A tyrosine, with its broad ring and polar tip, sits on a helix of the ABM domain-containing protein from Meira miltonrushii. Around it, helices, strands and loops form a mixed surface of greasy and polar groups. This is the target site for an 81-residue minibinder.

The target sequence: MSLGPNFLGKTPGPDSGPFSAVANITAKSESDLKEIMPLLLAVQKNANSNNEPDCTEYKVIQAHDDPLAIVVYEQYNSADALSFHYNQEDFQKFAKAAGEKTSVAHLRFYKHITQ

The starting binder: SYDLEEVDYAELSPEERREVLRQAAELLEEAMEKYERTGDVIYLLQFAQKVSLLAQNPEFREDFKKVVGEEKAKVLFTPFI

Every structure and outcome here comes from computation, with nothing measured in the lab. A script picks the mutations, and each trial applies them to the current lead, the best design so far. The starting design has no reliable predicted position on the target, so its contacts are unknown.

What does E5→D do, shortening an acidic side chain in a loop near the binder's N-terminus? The design ranks about the same and still has no dependable pose. The charge is unchanged, which may be why so little happens, and the mutation is set aside.

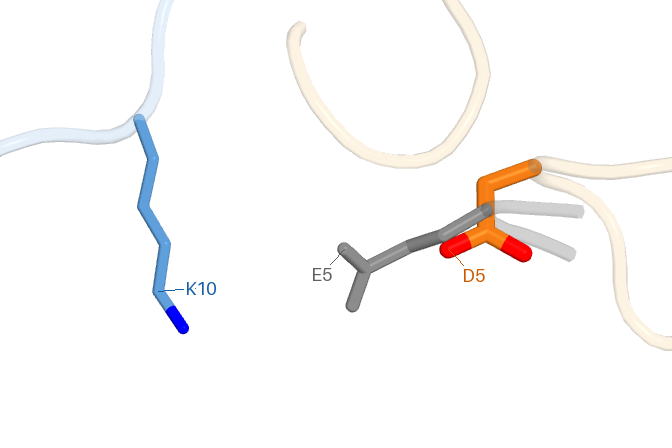
Binder mutation E5→D beside target K10, with the old side chain in gray, the new one in orange and the target in blue. Here and below, any dashes link polar atoms that lie close in one sampled model; only those that persist from model to model count as bonds in the text.

How about F80→I, which trades an aromatic ring for a branched side chain in the binder's tail? This is predicted to be harmful, so F80 stays. Neither version can be placed with confidence, leaving no contacts to explain the drop.

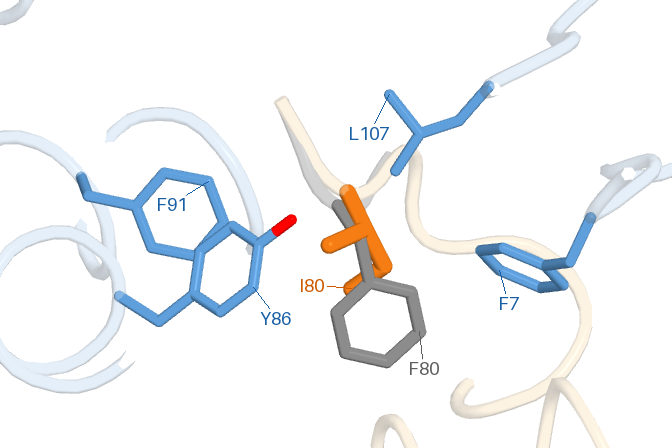
F80→I with target F7, Y86, F91 and L107.

What if E5→D comes together with L45→F and L53→G in the binder's second helix, and I81→V at its C-terminus? The combination ranks higher and becomes the current lead, with all four mutations carried forward.

There is now a well-defined pose. Binder F45 rests against target L8, T11, L107, F109 and the helical tyrosine Y86. Binder V81 nestles among target A23, I25, V72 and F94, while its backbone hydrogen-bonds to target Y58 and H85. Binder D5 only grazes target K10, and binder G53 makes no consistent contact. Burial of two hydrophobic side chains is a plausible reason for the gain, but this trial cannot assign credit to any one mutation.

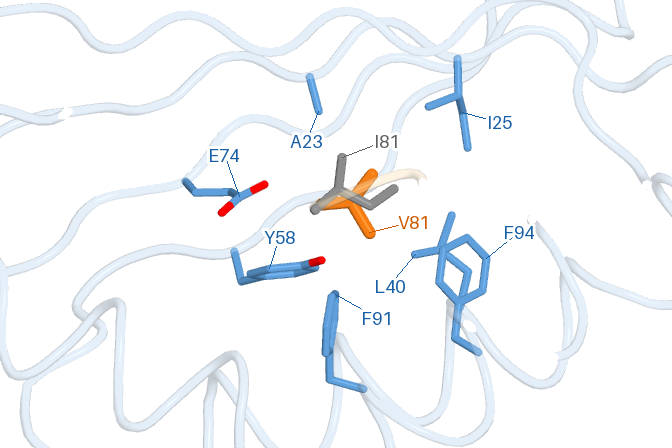
I81→V among target A23, I25, L40, Y58, E74, F91 and F94.

Does D5→W matter, putting a large ring where the aspartate just reaches target K10? It is predicted to be harmless but no help, and the lead is unchanged. The tryptophan lies against target G9 and K10, probably too near the exposed rim for the extra contact to count.

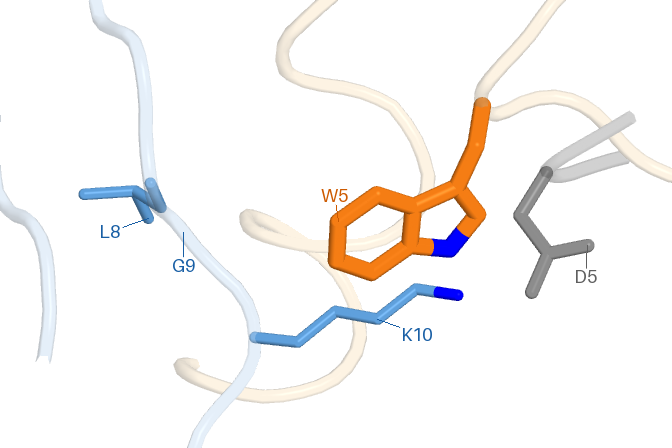
D5→W near target L8, G9 and K10.

Binder I42, in the second helix, leans on target S83, so what follows from trimming it with I42→V? The ranking hardly moves, and I42 is retained. Valine only brushes S83. Elsewhere, target T11 gains a hydrogen bond from binder Q49 and loses its contact with binder F45, while binder V81 picks up target F91. These small shifts may cancel out.

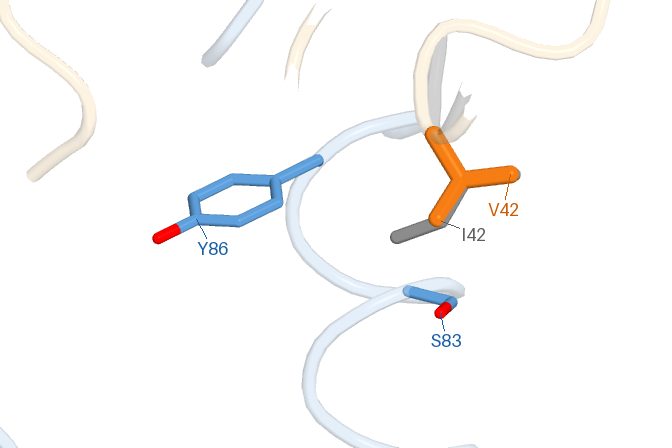
I42→V beside target S83 and Y86.

What comes of S52→A, which removes a second-helix hydroxyl that hydrogen-bonds to the backbone of target L8? The mutation is expected to reduce affinity and is dropped. Alanine makes only glancing contact with L8. Binder Q49 also loses its packing against L8 and its bond to the backbone of target G9, and binder Q56 loses its bond to the backbone of target N6. New contacts, from binder Q49 to target T11 and from the backbone of binder F80 to target Y86, apparently fall short of compensating. The serine seems to hold a row of polar side chains in register with the target's backbone.

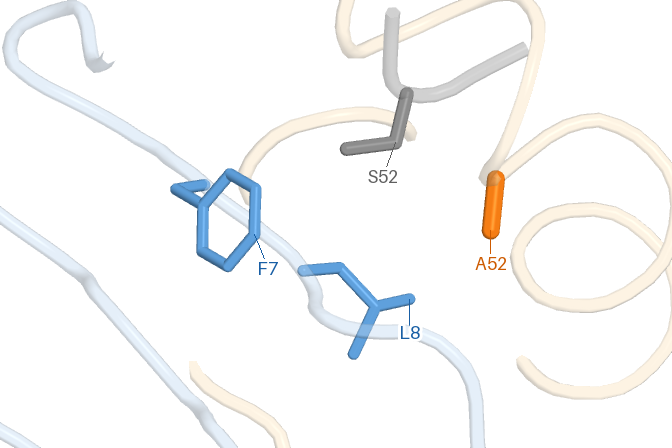
S52→A next to target F7 and L8.

Would D5→Q change anything by neutralizing the aspartate that skims target K10? Predicted binding is essentially unchanged, so D5 remains. Glutamine finds no lasting partner, suggesting that the charge here contributes little.

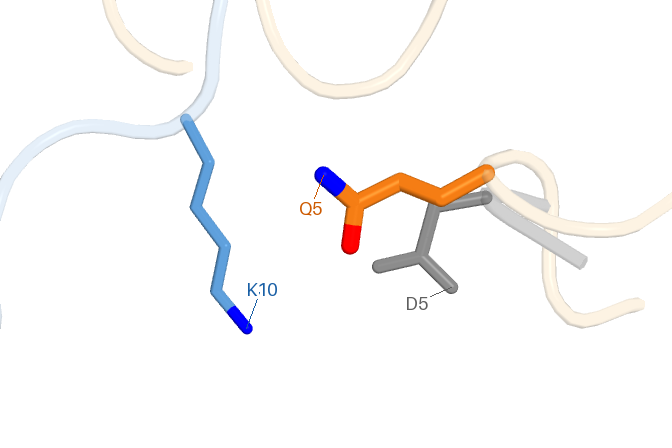
D5→Q near target K10.

And D5→Y, which replaces that same light touch on target K10 with a phenol ring? It ranks level with the current lead and is not adopted. Tyrosine does settle against K10, but as with tryptophan, packing at this edge appears to be worth little.

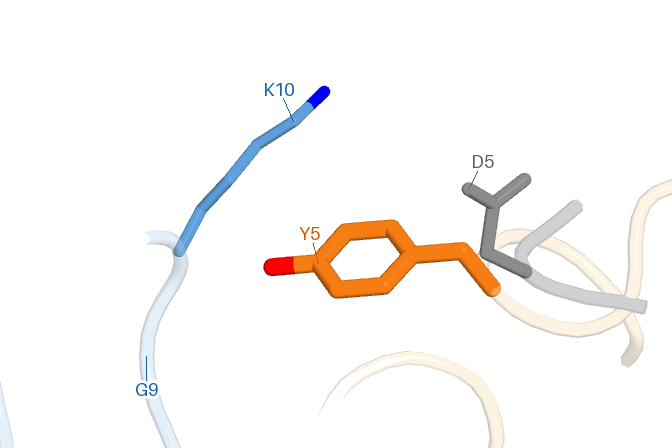
D5→Y alongside target G9 and K10.

In the binder's fourth helix, F77 makes a hydrogen bond through its backbone to target N6, so how does F77→K fare? It ranks far higher and joins the current lead. Lysine keeps the backbone bond and adds a salt bridge to target E100. Binder Q56 now also packs against target F7, and binder V81 against target F91. The likely explanation is that a ring with no steady packing partner on the target has given way to a long, positive side chain that can reach a nearby acid.

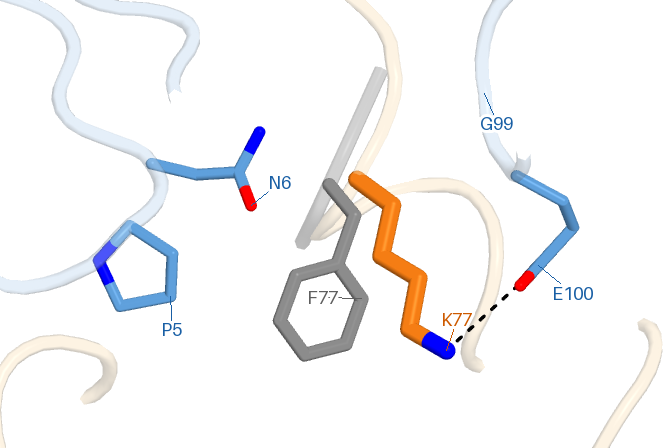
F77→K with target P5, N6, G99 and E100.

What is the effect of A48→H, enlarging a second-helix residue that scarcely reaches target L8? It is predicted to be harmless, without any gain, and A48 stays. Histidine makes fuller contact with L8, but binder F45 lets go of target L107 and binder K77 loses its backbone bond to target N6. The trade looks roughly even.

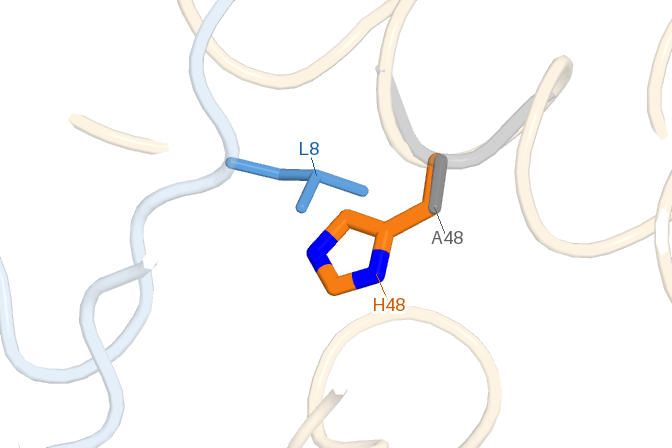
A48→H beside target L8.

What happens when V41→A, F45→N, S52→A and R61→K arrive at once? In the binder's second helix, V41 touches target N87 and bonds to it through its backbone, F45 lies against target L8, Y86, L107 and F109, and S52 holds target L8. In the third helix, R61 rests on target P5. The set ranks far lower and is discarded, with no trustworthy pose remaining. S52→A is already unfavorable alone, and a polar asparagine probably suits the greasy patch poorly, but the four effects cannot be separated here.

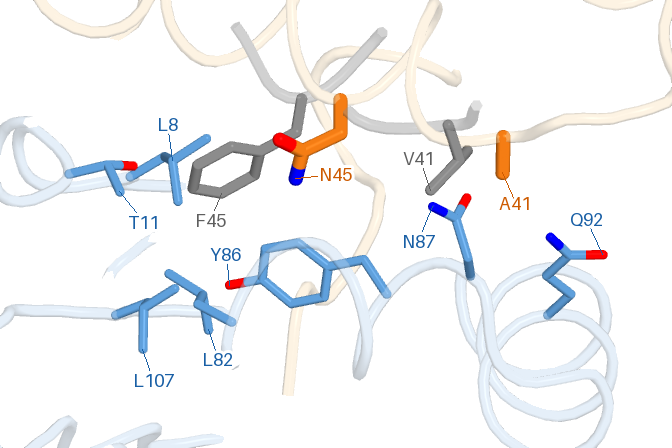
F45→N and V41→A with target L8, T11, L82, Y86, N87, Q92 and L107.

How does the design respond to V81→K, given that the terminal valine sits among target A23, I25, F91 and F94, with its backbone bonded to target Y58 and H85? The mutation is predicted to impair binding severely, and V81 is kept. The binder can no longer be placed reliably. Lysine is long and charged, and this pocket probably offers neither the room nor the water it needs.

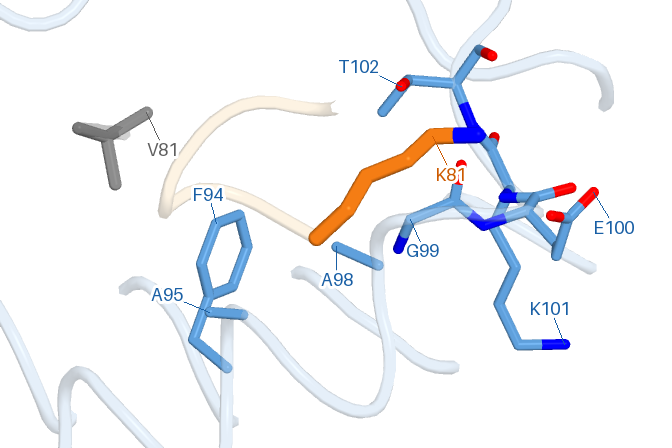
V81→K laid onto the earlier design's pose, with target F94, A95, A98, G99, E100, K101 and T102.

What about F45→K, at the ring that meets target L8, Y86, L107 and F109? Expected affinity falls steeply, and the lead keeps F45. No convincing pose emerges, presumably because the mutation removes a broad hydrophobic face and puts a charge among mostly nonpolar neighbors.

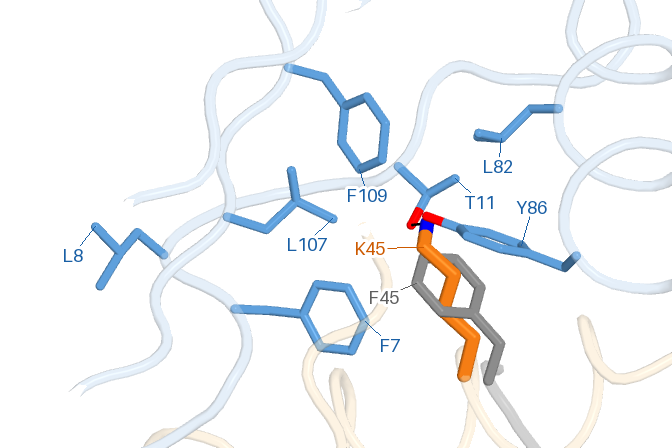
F45→K among target F7, L8, T11, L82, Y86, L107 and F109.

Where does the combination of D40→E, Q56→R, R61→Q and L76→H land? Binder D40, in a loop, hydrogen-bonds to target S83 and N87. Binder Q56, in the second helix, bonds to the backbone of target G4 and N6 and leans on target F7. Binder R61 contacts target P5, and binder L76, in the fourth helix, grazes target N6. The variant ranks far lower, and none of its mutations is kept. Its position on the target becomes uncertain. Longer side chains at 40 and 56 could spoil closely spaced hydrogen bonds, though no single mutation can be blamed.

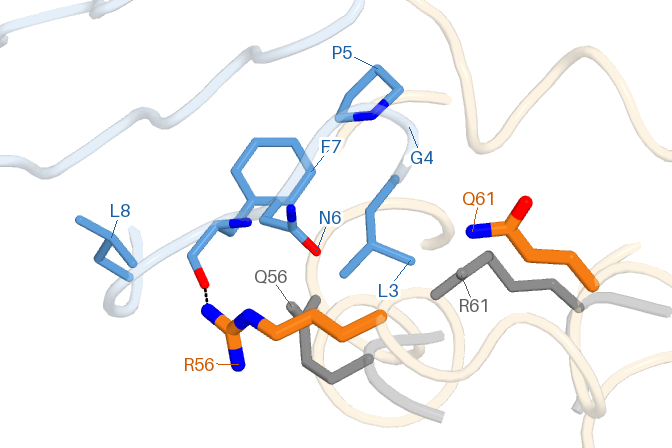
Q56→R and R61→Q along target L3, G4, P5, N6, F7 and L8.

What does F45→L do, offering a smaller hydrophobic side chain to target L8, Y86, L107 and F109? It is predicted to be very harmful and is rejected. Leucine still meets L8 and Y86 but no longer reaches L107 or F109, and binder K77 loses its backbone bond to target N6. Added contacts from binder Q49 to target K10 and from binder V81 to target L40 do not rescue it. Being greasy seems insufficient here: the patch appears to need the reach and flat shape of the ring.

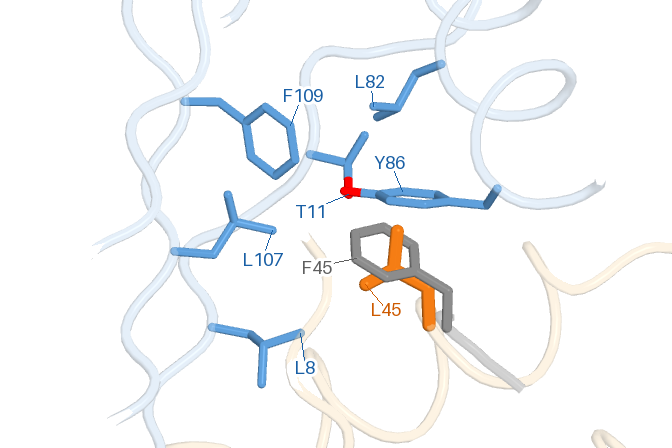
F45→L among target L8, T11, L82, Y86, L107 and F109.

Binder F80 lies against target L8, Y86 and F91, so what comes of widening its ring with F80→W? This is expected to enhance affinity, and the variant becomes the current lead. Tryptophan keeps all three partners, and its backbone now hydrogen-bonds to Y86, although binder D40 gives up its bond to target S83. The larger ring may fill the space better and seat the tail more snugly. A preference for an aromatic face would also fit the earlier drop with isoleucine.

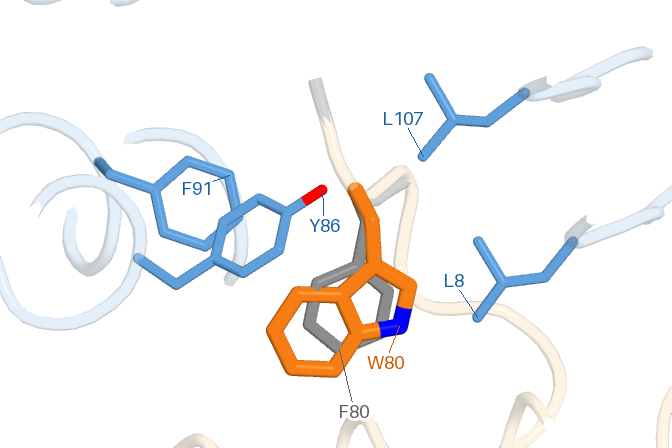
F80→W with target L8, Y86, F91 and L107.

How does K50→G play out, at a second-helix lysine with no regular partner on the target? The design ranks lower, so K50 stays. The pose shifts, and glycine just brushes target F7. Binder F45 and Q49 both come away from target L8, and Q49 loses its bond to the backbone of target G9 while gaining contact with target T11. Glycine tends to destabilize helices, so it may loosen the one that presents much of the interface.

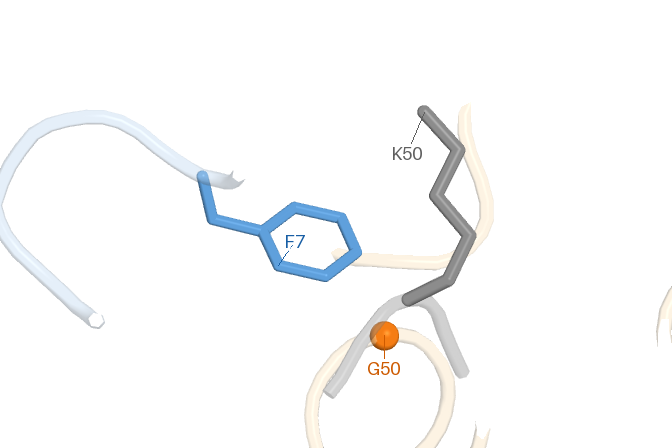
K50→G near target F7.

With W80 in place, what does A48→H do at the alanine that lightly touches target L8? Once again the ranking is about the same, and the mutation is left out. Histidine presses against L8 while binder K77 loses its backbone bond to target N6, which suggests much the same exchange as before.

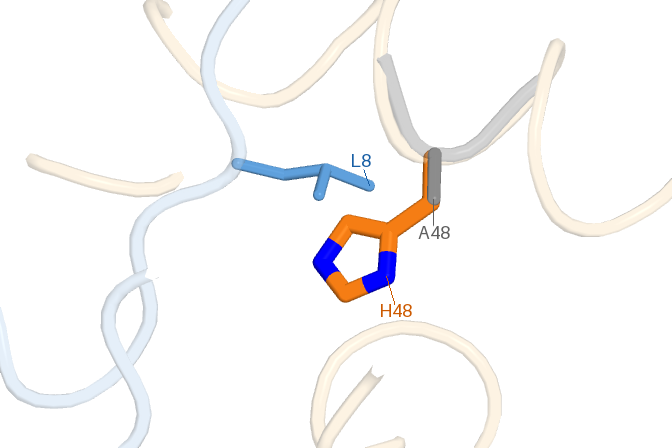
A48→H next to target L8.

What follows from V81→N, a neutral, polar replacement of similar size? The valine now contacts target A23, I25, L40, V72, F91 and F94, with its backbone still bonded to target Y58 and H85. The mutation is predicted to impair binding sharply and is not kept. The model finds no secure placement for the binder. Since asparagine and lysine both fare so badly, the likely shared problem is a polar group in a hydrophobic pocket.

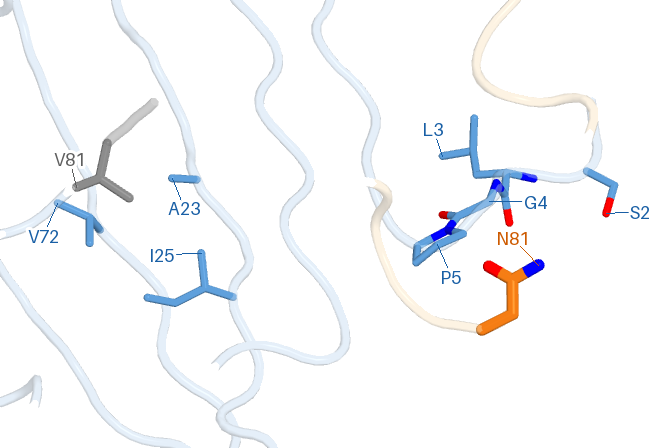
V81→N laid onto the earlier design's pose, with target S2, L3, G4, P5, A23, I25 and V72.

The best design overall carries E5→D, L45→F, L53→G, F77→K, F80→W and I81→V. It ranks far higher than the start, and its interface is predicted with confidence.

The final binder: SYDLDEVDYAELSPEERREVLRQAAELLEEAMEKYERTGDVIYLFQFAQKVSGLAQNPEFREDFKKVVGEEKAKVLKTPWV

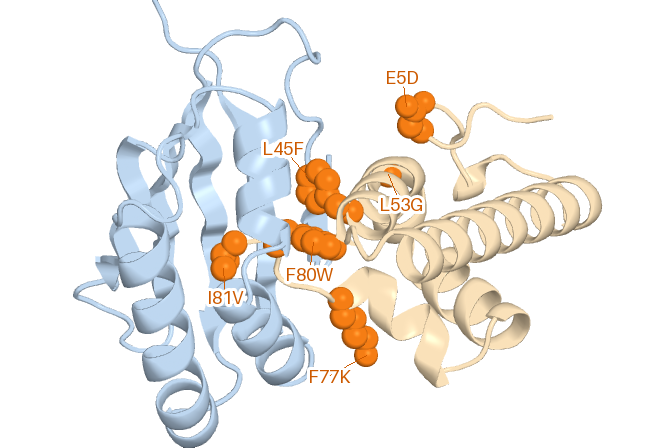
The final complex, with the target in pale blue, the binder in pale orange and the side chains that differ from the start as orange spheres.

The predictions favor a binder with three hydrophobic anchors. Position 45 does best with phenylalanine, spanning target L8, Y86 and F109. Position 80 favors a large aromatic ring, tryptophan over phenylalanine, against target L8, Y86 and F91. Position 81 suits a compact, nonpolar valine in the pocket around target A23, I25, V72 and F94, with its backbone bonded to target Y58 and H85.

Around those anchors, the predictions favor well-placed polar groups: a lysine at 77 to pair with target E100, and a serine at 52, flanked by binder Q49 and Q56, to hydrogen-bond along the target's backbone between G4 and G9. Binder D40 and V41 hold target N87, though neither is tested alone. Binder positions 5, 42 and 48 tolerate the substitutions tried, even though D5 forms a salt bridge with target K10 in the final model. The changes to avoid are polar or charged side chains at 45 and 81, aliphatic replacements for the rings at 45 and 80, loss of the hydroxyl at 52, and glycine at 50.